The binder in this study covers a patch of strands, loops and one helix on a thiamine-binding protein domain-containing protein from Pezizomycotina fungi. It is a 90-residue helical minibinder, and three of its helices reach this surface. Every structure and binding outcome here comes from a computer prediction, not an experiment.

The target: MATGTTPAACIADFCLIPMGIGSPSVTPYIAEVQKLLEQCEGITFTMHSFGTTVEGSWDAVTKAIGRAHESMHENGVPRVHSSIRIGTRTDKPQTAQDKVDSVRKYLAESEGKSESSAK

The starting binder: GARRRLRAIFYGGDFEALERVLAGAWRIAEERGLPTDRLNQDVMEFNKYVVEEEDDEEVLEALLRVAEEGDEEALERLYDAMNEWLAMVQ

Predicted complex (target, then binder):
């Protein structure tokens, strides 16, 4: 019986295509989506010209994709098409390893910005 | 080859290259009086198919020349290849 729970470990690859804009000029809309995704909690993402890979819980991933659609509509795009490939898994624990990797990434970025050597 | 350069362009996030491909297709469709309702979708899907799966080196090279510099002769070849592909997958 479904209780409303959704998978905790999800990876999606999605491509948003603004349509009905009468123009090939899609880049400003994609740039606004990137800004939105940077503010979304519970996900990590990598954006490229063919789309975006996004990771997180099912809820966080699908909400981020939905908010990306909404961002384009809010910017005047009347139709948005997306191609979405989405996968889930339960055979590996995610949260503990994700936290360790996130701390390591944060520390590496902080060290790259900090100047600690004395000359 | 062409495939390695195309992967570097499009998986490296070169949105100017993406826009050259899209803008080129729009110019041809408008010049020929062809529908544009699905054009962004069709171009994006074909572009990804070429980079990932196409074995015809002439099509790969055409996409590369359009992506890097907007080459008009390559664009005509690329647009025709796209329509052949669309007819085949329907």
């Amino acid at each position: 019986m479904a209780t409303g729970t959704t998978p905790a470990a999800c990876i999606a690859d999605f491509c948003l295509i603004p349509m009905g804009i009468g123009s090939p000029s899609v880049t400003p809309y994609i740039a606004e989506v990137q800004k939105l995704l940077e503010q979304c909690e519970g996900i990590t993402f990598t954006m490229h010209s063919f789309g975006t890979t996004v990771e997180g819980s099912w809820d966080a991933v699908t909400k981020a994709i939905g908010r990306a659609h909404e961002s384009m509509h809010e910017n005047g795009v009347p139709r948005v098409h997306s191609s979405i490939r989405i996968g889930t898994r339960t055979d590996k624990p995610q949260t503990a390893q994700d936290k360790v990797d996130s701390v390591r990434k944060y520390l590496a970025e902080s060290e790259g910005k900090s100047e600690s050597s004395a000359k | 080859g062409a495939r390695r350069r195309l992967r570097a362009i499009f998986y490296g996030g070169d949105f100017e290259a993406l826009e050259r491909v899209l803008a080129g297709a729009w110019r041809i469709a408008e010049e020929r009086g062809l529908p544009t309702d699905r054009l962004n979708q069709d171009v994006m899907e074909f572009n990804k198919y070429v980079v990932e799966e196409e074995d015809d080196e002439e099509v790969l090279e055409a996409l590369l020349r359009v992506a890097e510099e907007g080459d008009e002769e390559a664009l005509e070849r690329l647009y025709d290849a796209m329509n052949e592909w669309l007819a085949m997958v329907q």

The binder's first helix meets target residues 48 to 50, its second runs along target residues 22 to 30, and its third lies over the strands carrying target Ile17 and His81. Each mutant is built from, and compared with, the best design so far, called the incumbent.

## Positions 10, 19 and 40

What does Phe10His/Glu19Lys/Asn40Ser do? Binder Phe10 rests on target Ser49 and Phe50, Glu19 hydrogen-bonds to target Thr27, and Asn40 to the backbone of target Pro18 and Ser23.

Predicted affinity decreases sharply, and the binder has no reliable placement. Contacts on three helices are altered together, so no single mutation can be blamed.

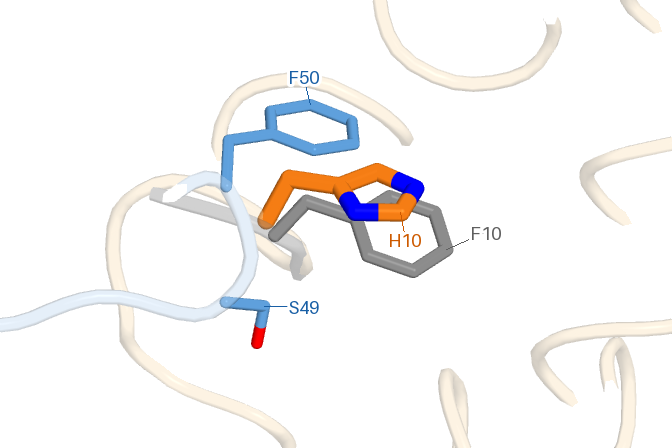
Phe10His overlaid on the incumbent's pose near target Ser49 and Phe50, with the old side chain gray, the new one orange and target residues blue. The close-ups each come from a single predicted structure, whose polar contacts are dashed; the discussion ignores those that don't recur across predictions.

## Positions 10, 22 and 48

How does Phe10Met/Leu22Pro/Lys48Glu fare? Binder Phe10 and Lys48 both lean on target Phe50, while Leu22 covers target Val26.

The modelled interface deteriorates badly, leaving the pose uncertain. Proline cannot donate a backbone hydrogen bond and may disrupt the second helix, though the other mutations could contribute.

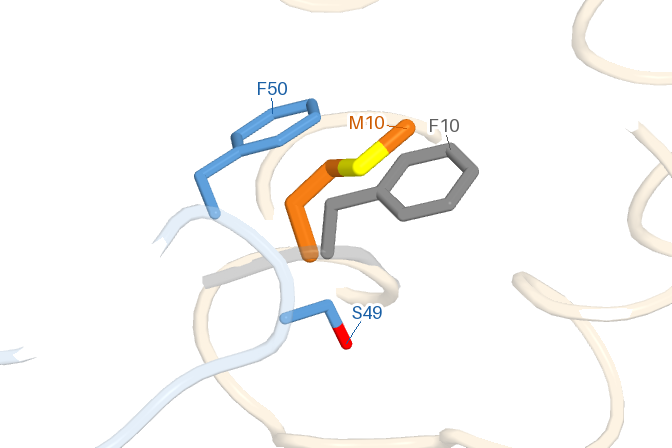
Phe10Met overlaid on the incumbent's pose, beside target Ser49 and Phe50.

## Position 18

What follows from Leu18Gln, at a binder leucine that lies against target Ser49?

Predicted affinity is essentially unchanged, and the incumbent stays. Gln18 keeps that contact. Binder Glu19 gains a hydrogen bond to target Ser25, while Asp14 loses its bond to Ser49. The site apparently tolerates a neutral polar side chain.

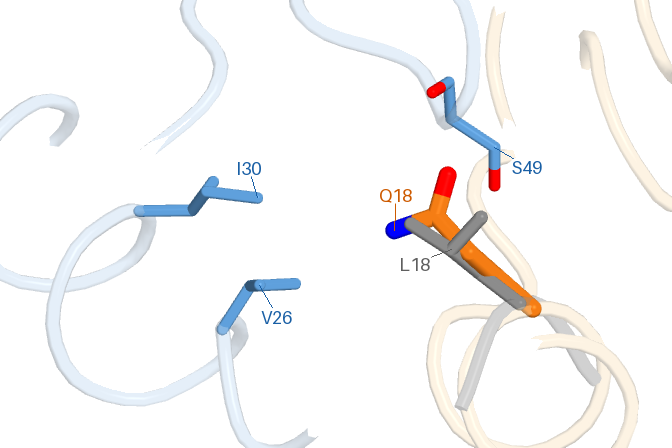
Leu18Gln with target Val26, Ile30 and Ser49.

## Positions 22, 23 and 47

What about Leu22Phe/Ala23Phe/Asn47Tyr? Binder Leu22 sits on target Val26, Ala23 grazes target Pro24, and Asn47 meets target Phe50.

Predicted affinity decreases steeply, with no dependable pose. Three added aromatic rings may be more bulk than the interface can hold.

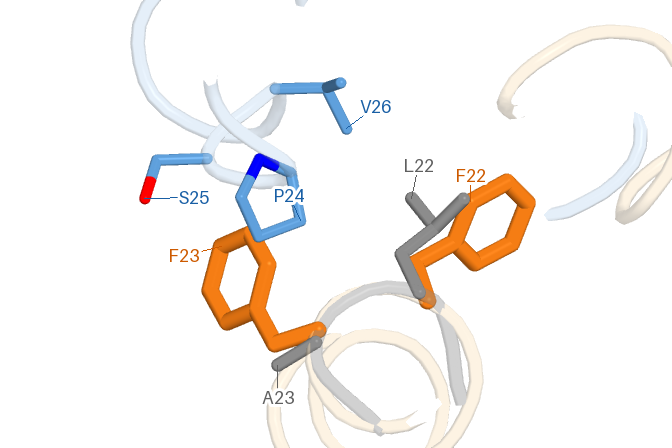
Leu22Phe and Ala23Phe overlaid on the incumbent's pose, near target Pro24, Ser25 and Val26.

## Position 44

Binder Met44 lies on target Ile17, in a strand. What happens with Met44Glu?

The modelled interface deteriorates severely, and no convincing pose emerges. A carboxylate pressed against isoleucine would give up water without gaining a partner, which probably explains the loss.

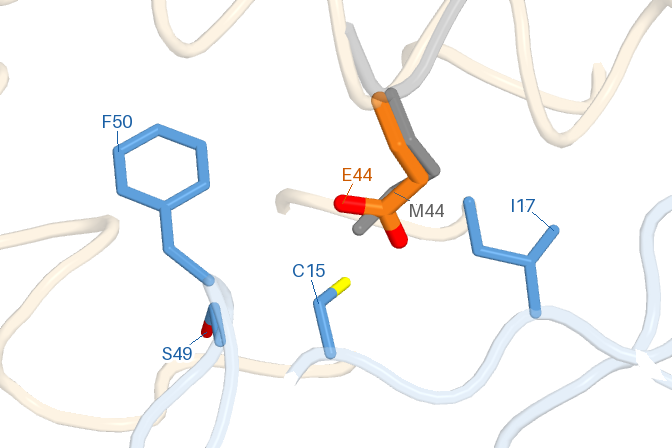
Met44Glu overlaid on the incumbent's pose, among target Cys15, Ile17, Ser49 and Phe50.

## Positions 44, 47 and 48

How does the third helix respond to Met44Tyr/Asn47Leu/Lys48Met? Binder Met44 contacts target Ile17, and Asn47 and Lys48 contact target Phe50.

The modelled interface improves, and this mutant becomes the incumbent. Tyr44 reaches target Cys15 as well as Ile17, while Leu47 and Met48 stay on Phe50. A broad ring and two nonpolar side chains plausibly suit this greasy surface, but the credit belongs to the set.

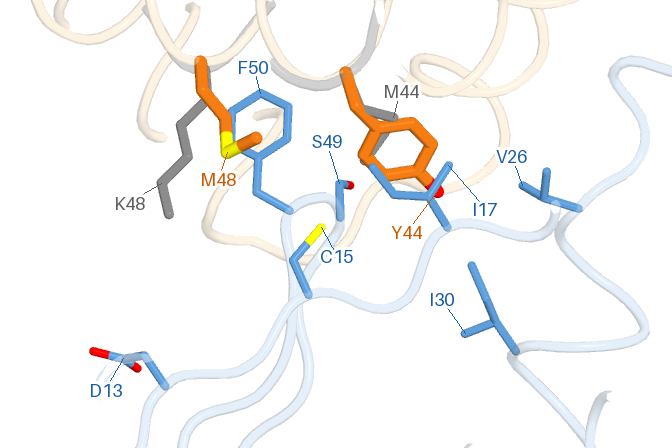
Met44Tyr and Lys48Met with target Cys15, Ile17 and Phe50.

## Positions 11, 14 and 48

What comes of Tyr11Ile/Asp14Ser/Met48Tyr? Binder Tyr11 spans target His48 and Phe50, Asp14 has a backbone hydrogen bond with target Ser49, and Met48 touches Phe50.

Predicted affinity decreases greatly. Ile11 keeps only Phe50, Ser14 merely brushes Ser49, and binder Phe10 stops packing on Ser49. Tyr48 trades Phe50 for a hydrogen bond to target Arg85, which seemingly cannot offset the looser grip on this loop.

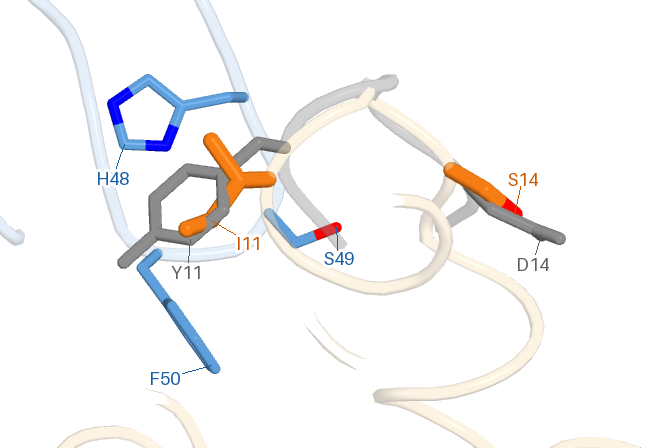
Tyr11Ile and Asp14Ser beside target His48, Ser49 and Phe50.

## Positions 14, 19 and 26

Where does Asp14Phe/Glu19Ser/Trp26Met lead? Binder Asp14 and Glu19 hydrogen-bond to target Ser49 and Thr27 respectively, and Trp26 covers the target loop from Gly22 to Pro24.

The modelled interface deteriorates heavily, and the pose is unresolved. Serine may be too short to reach Thr27, and methionine too narrow to replace tryptophan, but neither is tested alone.

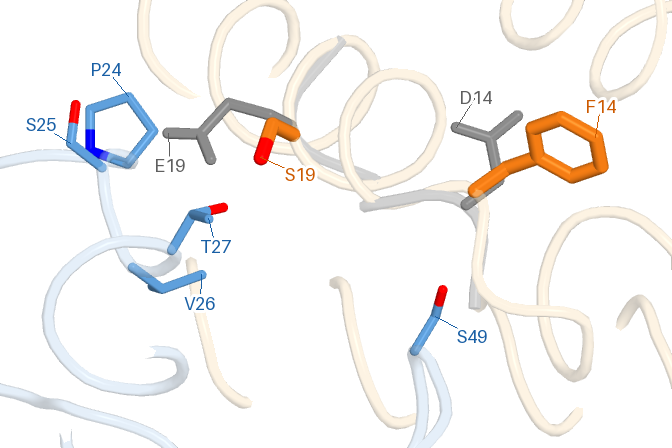
Asp14Phe and Glu19Ser overlaid on the incumbent's pose, near target Pro24, Thr27 and Ser49.

## Positions 9, 10 and 15

What is the effect of Ile9Leu/Phe10Met/Phe15Met? Binder Ile9 skims target Ser49, Phe10 sits on Ser49 and Phe50, and Phe15 nestles among target Ile30, Met47, His48 and Ser49.

There is a large decrease in predicted affinity. Leu9 remains marginal, and Met10 keeps its backbone hydrogen bonds but no longer packs on Ser49. Met15 touches only target Thr27 and Ile30. Flexible chains probably fill these spaces less well than flat rings.

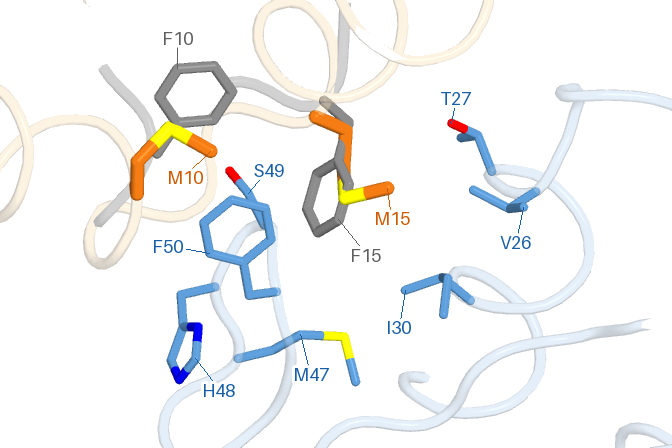
Phe10Met and Phe15Met with target Thr27, Ile30, Met47, His48, Ser49 and Phe50.

## Positions 19, 38 and 48

How does Glu19His/Arg38Trp/Met48Val compare? Binder Glu19 bonds to target Thr27, Arg38 is just within reach of target Met19, and Met48 rests on target Phe50.

Predicted affinity decreases markedly, without a trustworthy pose. Losing the glutamate or shortening residue 48 could each matter.

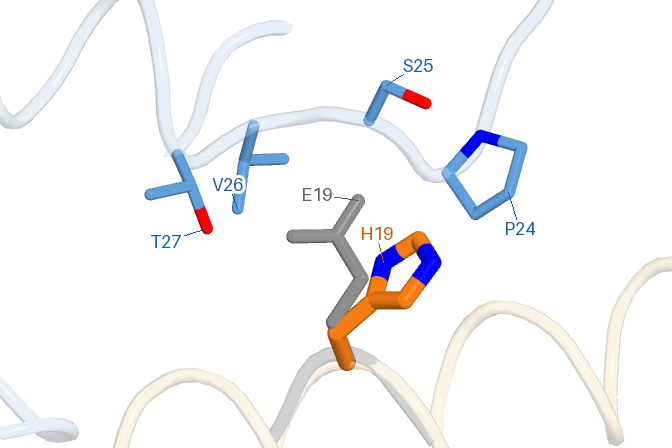
Glu19His overlaid on the incumbent's pose, beside target Pro24 through Thr27.

## Position 9

Binder Ile9 makes only glancing contact with target Ser49. What does Ile9Val, one methyl group smaller, do?

Predicted affinity increases, and the mutation is carried forward into a new incumbent. Val9 has no lasting target contact, and binder Phe10 loses a hydrogen bond to Ser49 while keeping its backbone pairing. The contacts do not explain the gain.

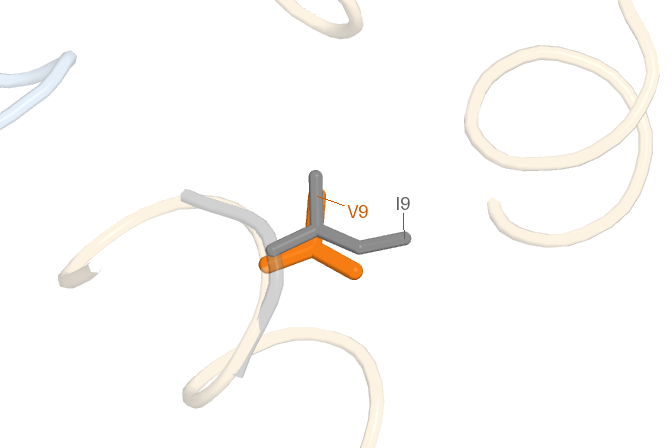
Ile9Val, with no target residue close enough to be drawn.

## Position 18 again

What does Leu18Glu do where the binder's leucine meets target Ser49?

The modelled interface deteriorates substantially. Glu18 and binder Phe10 each gain a hydrogen bond to Ser49, but binder Phe15 loses target Ile30 and Met47. Since the similarly shaped glutamine is tolerated, the charge is the likely problem, perhaps by disturbing the neighboring packing.

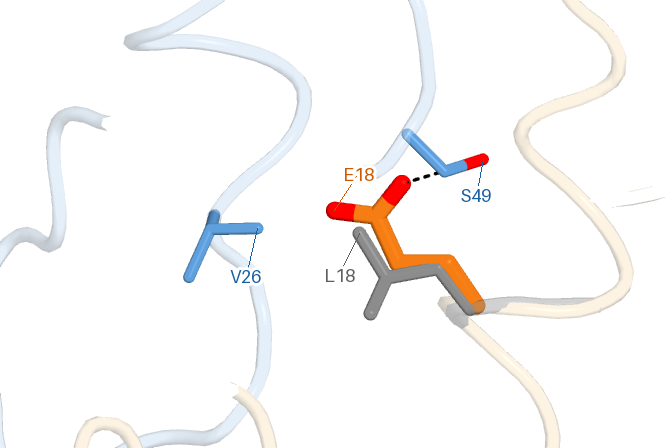
Leu18Glu near target Val26 and Ser49, with the old binder overlaid on the new pose.

## Positions 10, 41 and 44

What results from Phe10Ile/Gln41Ser/Tyr44Met? Binder Phe10 contacts target Ser49 and Phe50, and Tyr44 covers target Cys15 and Ile17. Gln41 lies against target Ile17, Met19 and His81, hydrogen-bonding to the histidine.

Predicted affinity decreases drastically, and the binder's placement is unclear. All three side chains shrink, which may leave too little surface in contact.

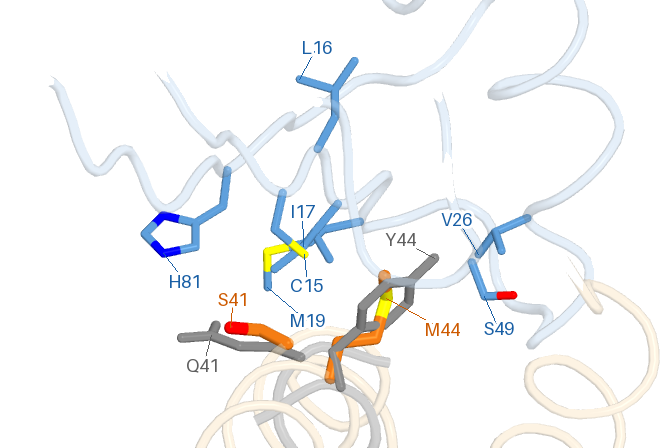
Gln41Ser and Tyr44Met with target Cys15, Ile17, Met19 and His81.

## Position 44 again

Binder Tyr44 lies across target Cys15 and Ile17. How does a different ring, Tyr44His, behave?

The modelled interface deteriorates by a wide margin. His44 keeps Cys15 and gains packing and a backbone hydrogen bond at target Phe50, but leaves Ile17. Together with the glutamate result, this suggests that the position needs to give Ile17 nonpolar cover.

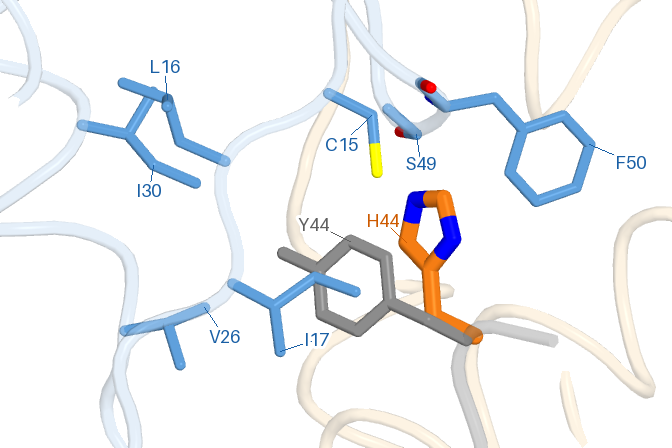
Tyr44His among target Cys15, Ile17 and Phe50.

## Positions 15, 26 and 40

What about Phe15Tyr/Trp26His/Asn40Arg? Binder Phe15 fits between target Ile30 and residues 47 to 49, Trp26 covers target Gly22 to Pro24, and Asn40 bonds to the backbone of target Pro18 and Ser23.

Predicted affinity decreases strongly, with no settled pose. An added hydroxyl, a smaller ring and a long charged chain could each upset a close fit.

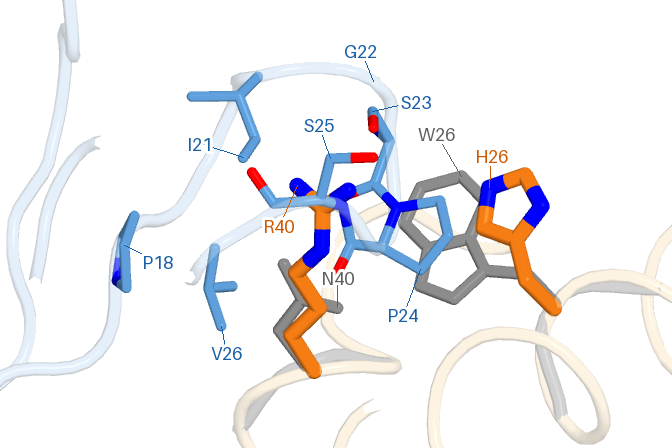
Trp26His and Asn40Arg overlaid on the incumbent's pose, near target Pro18 and Gly22 through Pro24.

## Positions 18, 19 and 37

How does Leu18Phe/Glu19Gln/Asp37Asn turn out? Binder Leu18 contacts target Ser49, Glu19 bonds to target Thr27, and Asp37 brushes target Met19.

The modelled interface deteriorates considerably. Phe18 only skims target Val26 and Ser49, while Gln19 swaps Thr27 for the backbone of target Pro24 and Val26. Asn37 stays peripheral, and binder Tyr44 picks up target Phe50. The second helix may be seated less well.

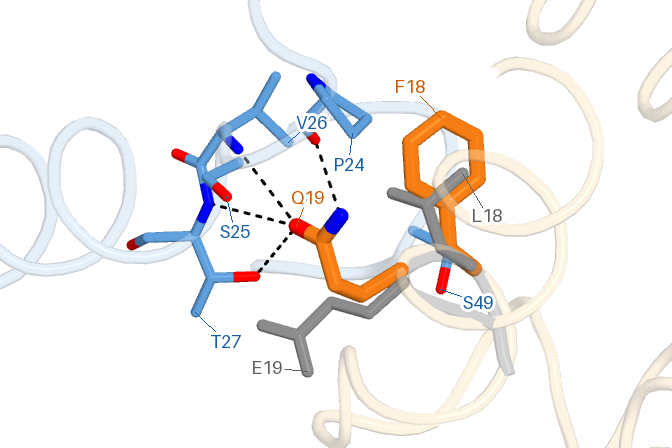
Leu18Phe and Glu19Gln near target Pro24, Val26, Thr27 and Ser49, with the old binder overlaid on the new pose.

## Positions 19, 41 and 51

What happens with Glu19His/Gln41Ile/Val51Tyr? Binder Glu19 and Gln41 hydrogen-bond to target Thr27 and His81 respectively, and Val51 touches target Phe50.

Predicted affinity decreases sharply, and the pose is in doubt. Isoleucine's side chain cannot bond to His81, one possible cause among several.

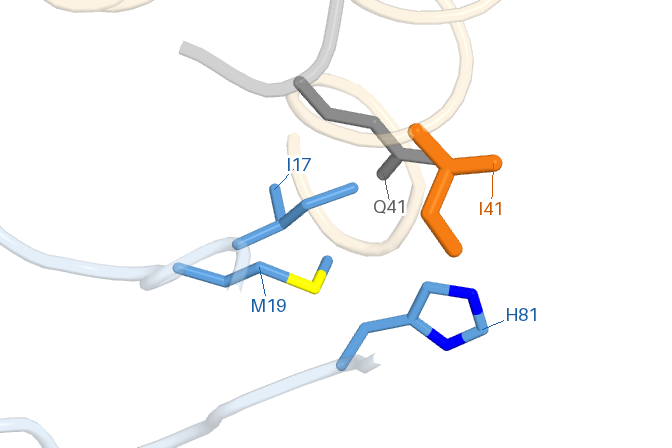
Gln41Ile with target Ile17, Met19 and His81.

## Positions 38, 44 and 51

What does Arg38Tyr/Tyr44Arg/Val51Lys bring? Binder Arg38 grazes target Met19, Tyr44 covers target Cys15 and Ile17, and Val51 meets target Phe50.

The modelled interface deteriorates greatly, despite new contacts. Tyr38 lies on target Met19 and Arg79, and Arg44 keeps tyrosine's partners while bonding to target Ser83. Lys51 forms a salt bridge with target Asp13 but sits near the like-charged Arg85.

Binder Val9 and Gly12 gain bonds to target Ser49, while Phe10 and Leu18 lose their packing on it and Tyr11 leaves Phe50. Charge on the nonpolar patch and this rearrangement may outweigh the gains.

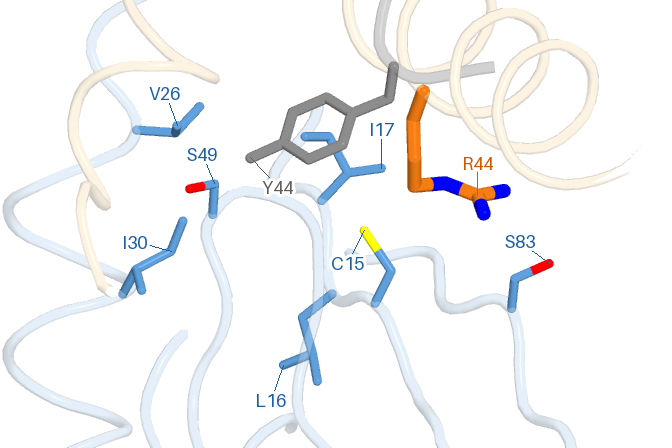
Tyr44Arg with target Cys15, Ile17 and Ser83.

## Positions 23, 41 and 48

How does Ala23Glu/Gln41Tyr/Met48Phe fare? Binder Ala23 skims target Pro24, Gln41 contacts target Ile17, Met19 and His81, and Met48 rests on target Phe50.

Predicted affinity decreases steeply. Glu23 now lies against Pro24, Phe48 stays on Phe50, and Tyr41 keeps glutamine's neighbors. However, the hydrogen bond to His81 disappears, as does binder Phe10's packing on target Ser49, and either loss may contribute.

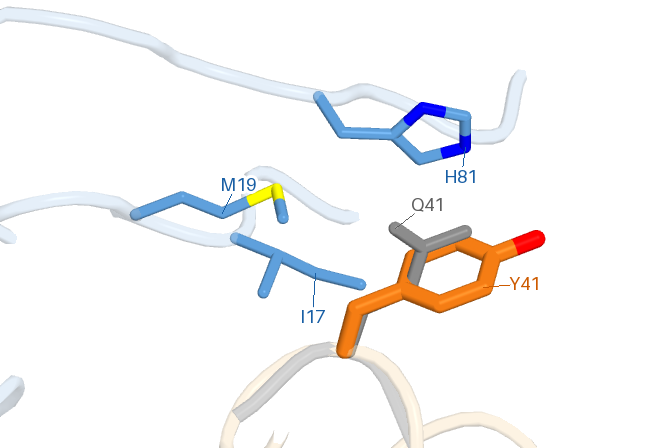
Gln41Tyr beside target Ile17, Met19 and His81, with the old binder overlaid on the new pose.

## What the target wants

The best design carries Ile9Val/Met44Tyr/Asn47Leu/Lys48Met. Its interface is confidently modelled, and its predicted affinity is far above that of the start.

Its sequence: GARRRLRAVFYGGDFEALERVLAGAWRIAEERGLPTDRLNQDVYEFLMYVVEEEDDEEVLEALLRVAEEGDEEALERLYDAMNEWLAMVQ

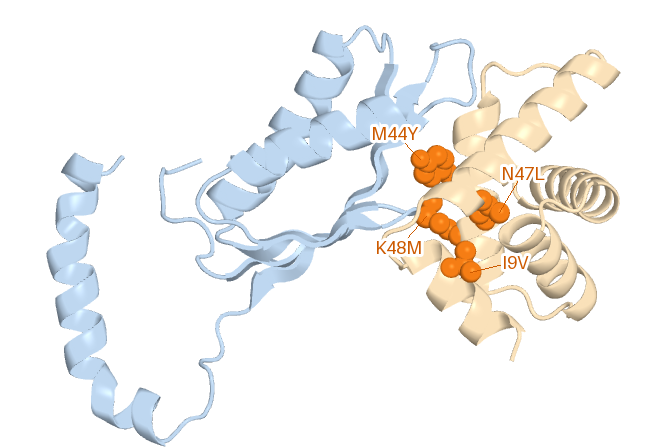
The final complex, with the target pale blue, the binder pale orange and side chains that differ from the start as orange spheres.

The predictions favor nonpolar cover over target Cys15, Ile17 and Phe50. Binder Tyr44 supplies it on the strand, while Leu47, Met48 and Val51 join Phe10 and Tyr11 around Phe50. Binder Phe15 fills the space by target Ile30 and Met47, Leu22 covers target Val26, and Trp26 lies on the adjoining loop. At binder position 9, valine is favored over isoleucine, for unclear reasons.

The favored design also keeps its polar anchors: binder Phe10 and Asp14 to target Ser49 through backbone bonds, Glu19 to target Thr27, Asn40 to the backbone of target Pro18 and Ser23, and Gln41 to target His81. These positions, like the aromatics at 11, 15 and 26, change only in combinations, so their individual worth is uncertain.

The predictions argue most clearly against glutamate at binder position 18 or 44 and histidine at 44. At both sites, a new hydrogen bond that comes with lost nonpolar packing is a poor trade in the models.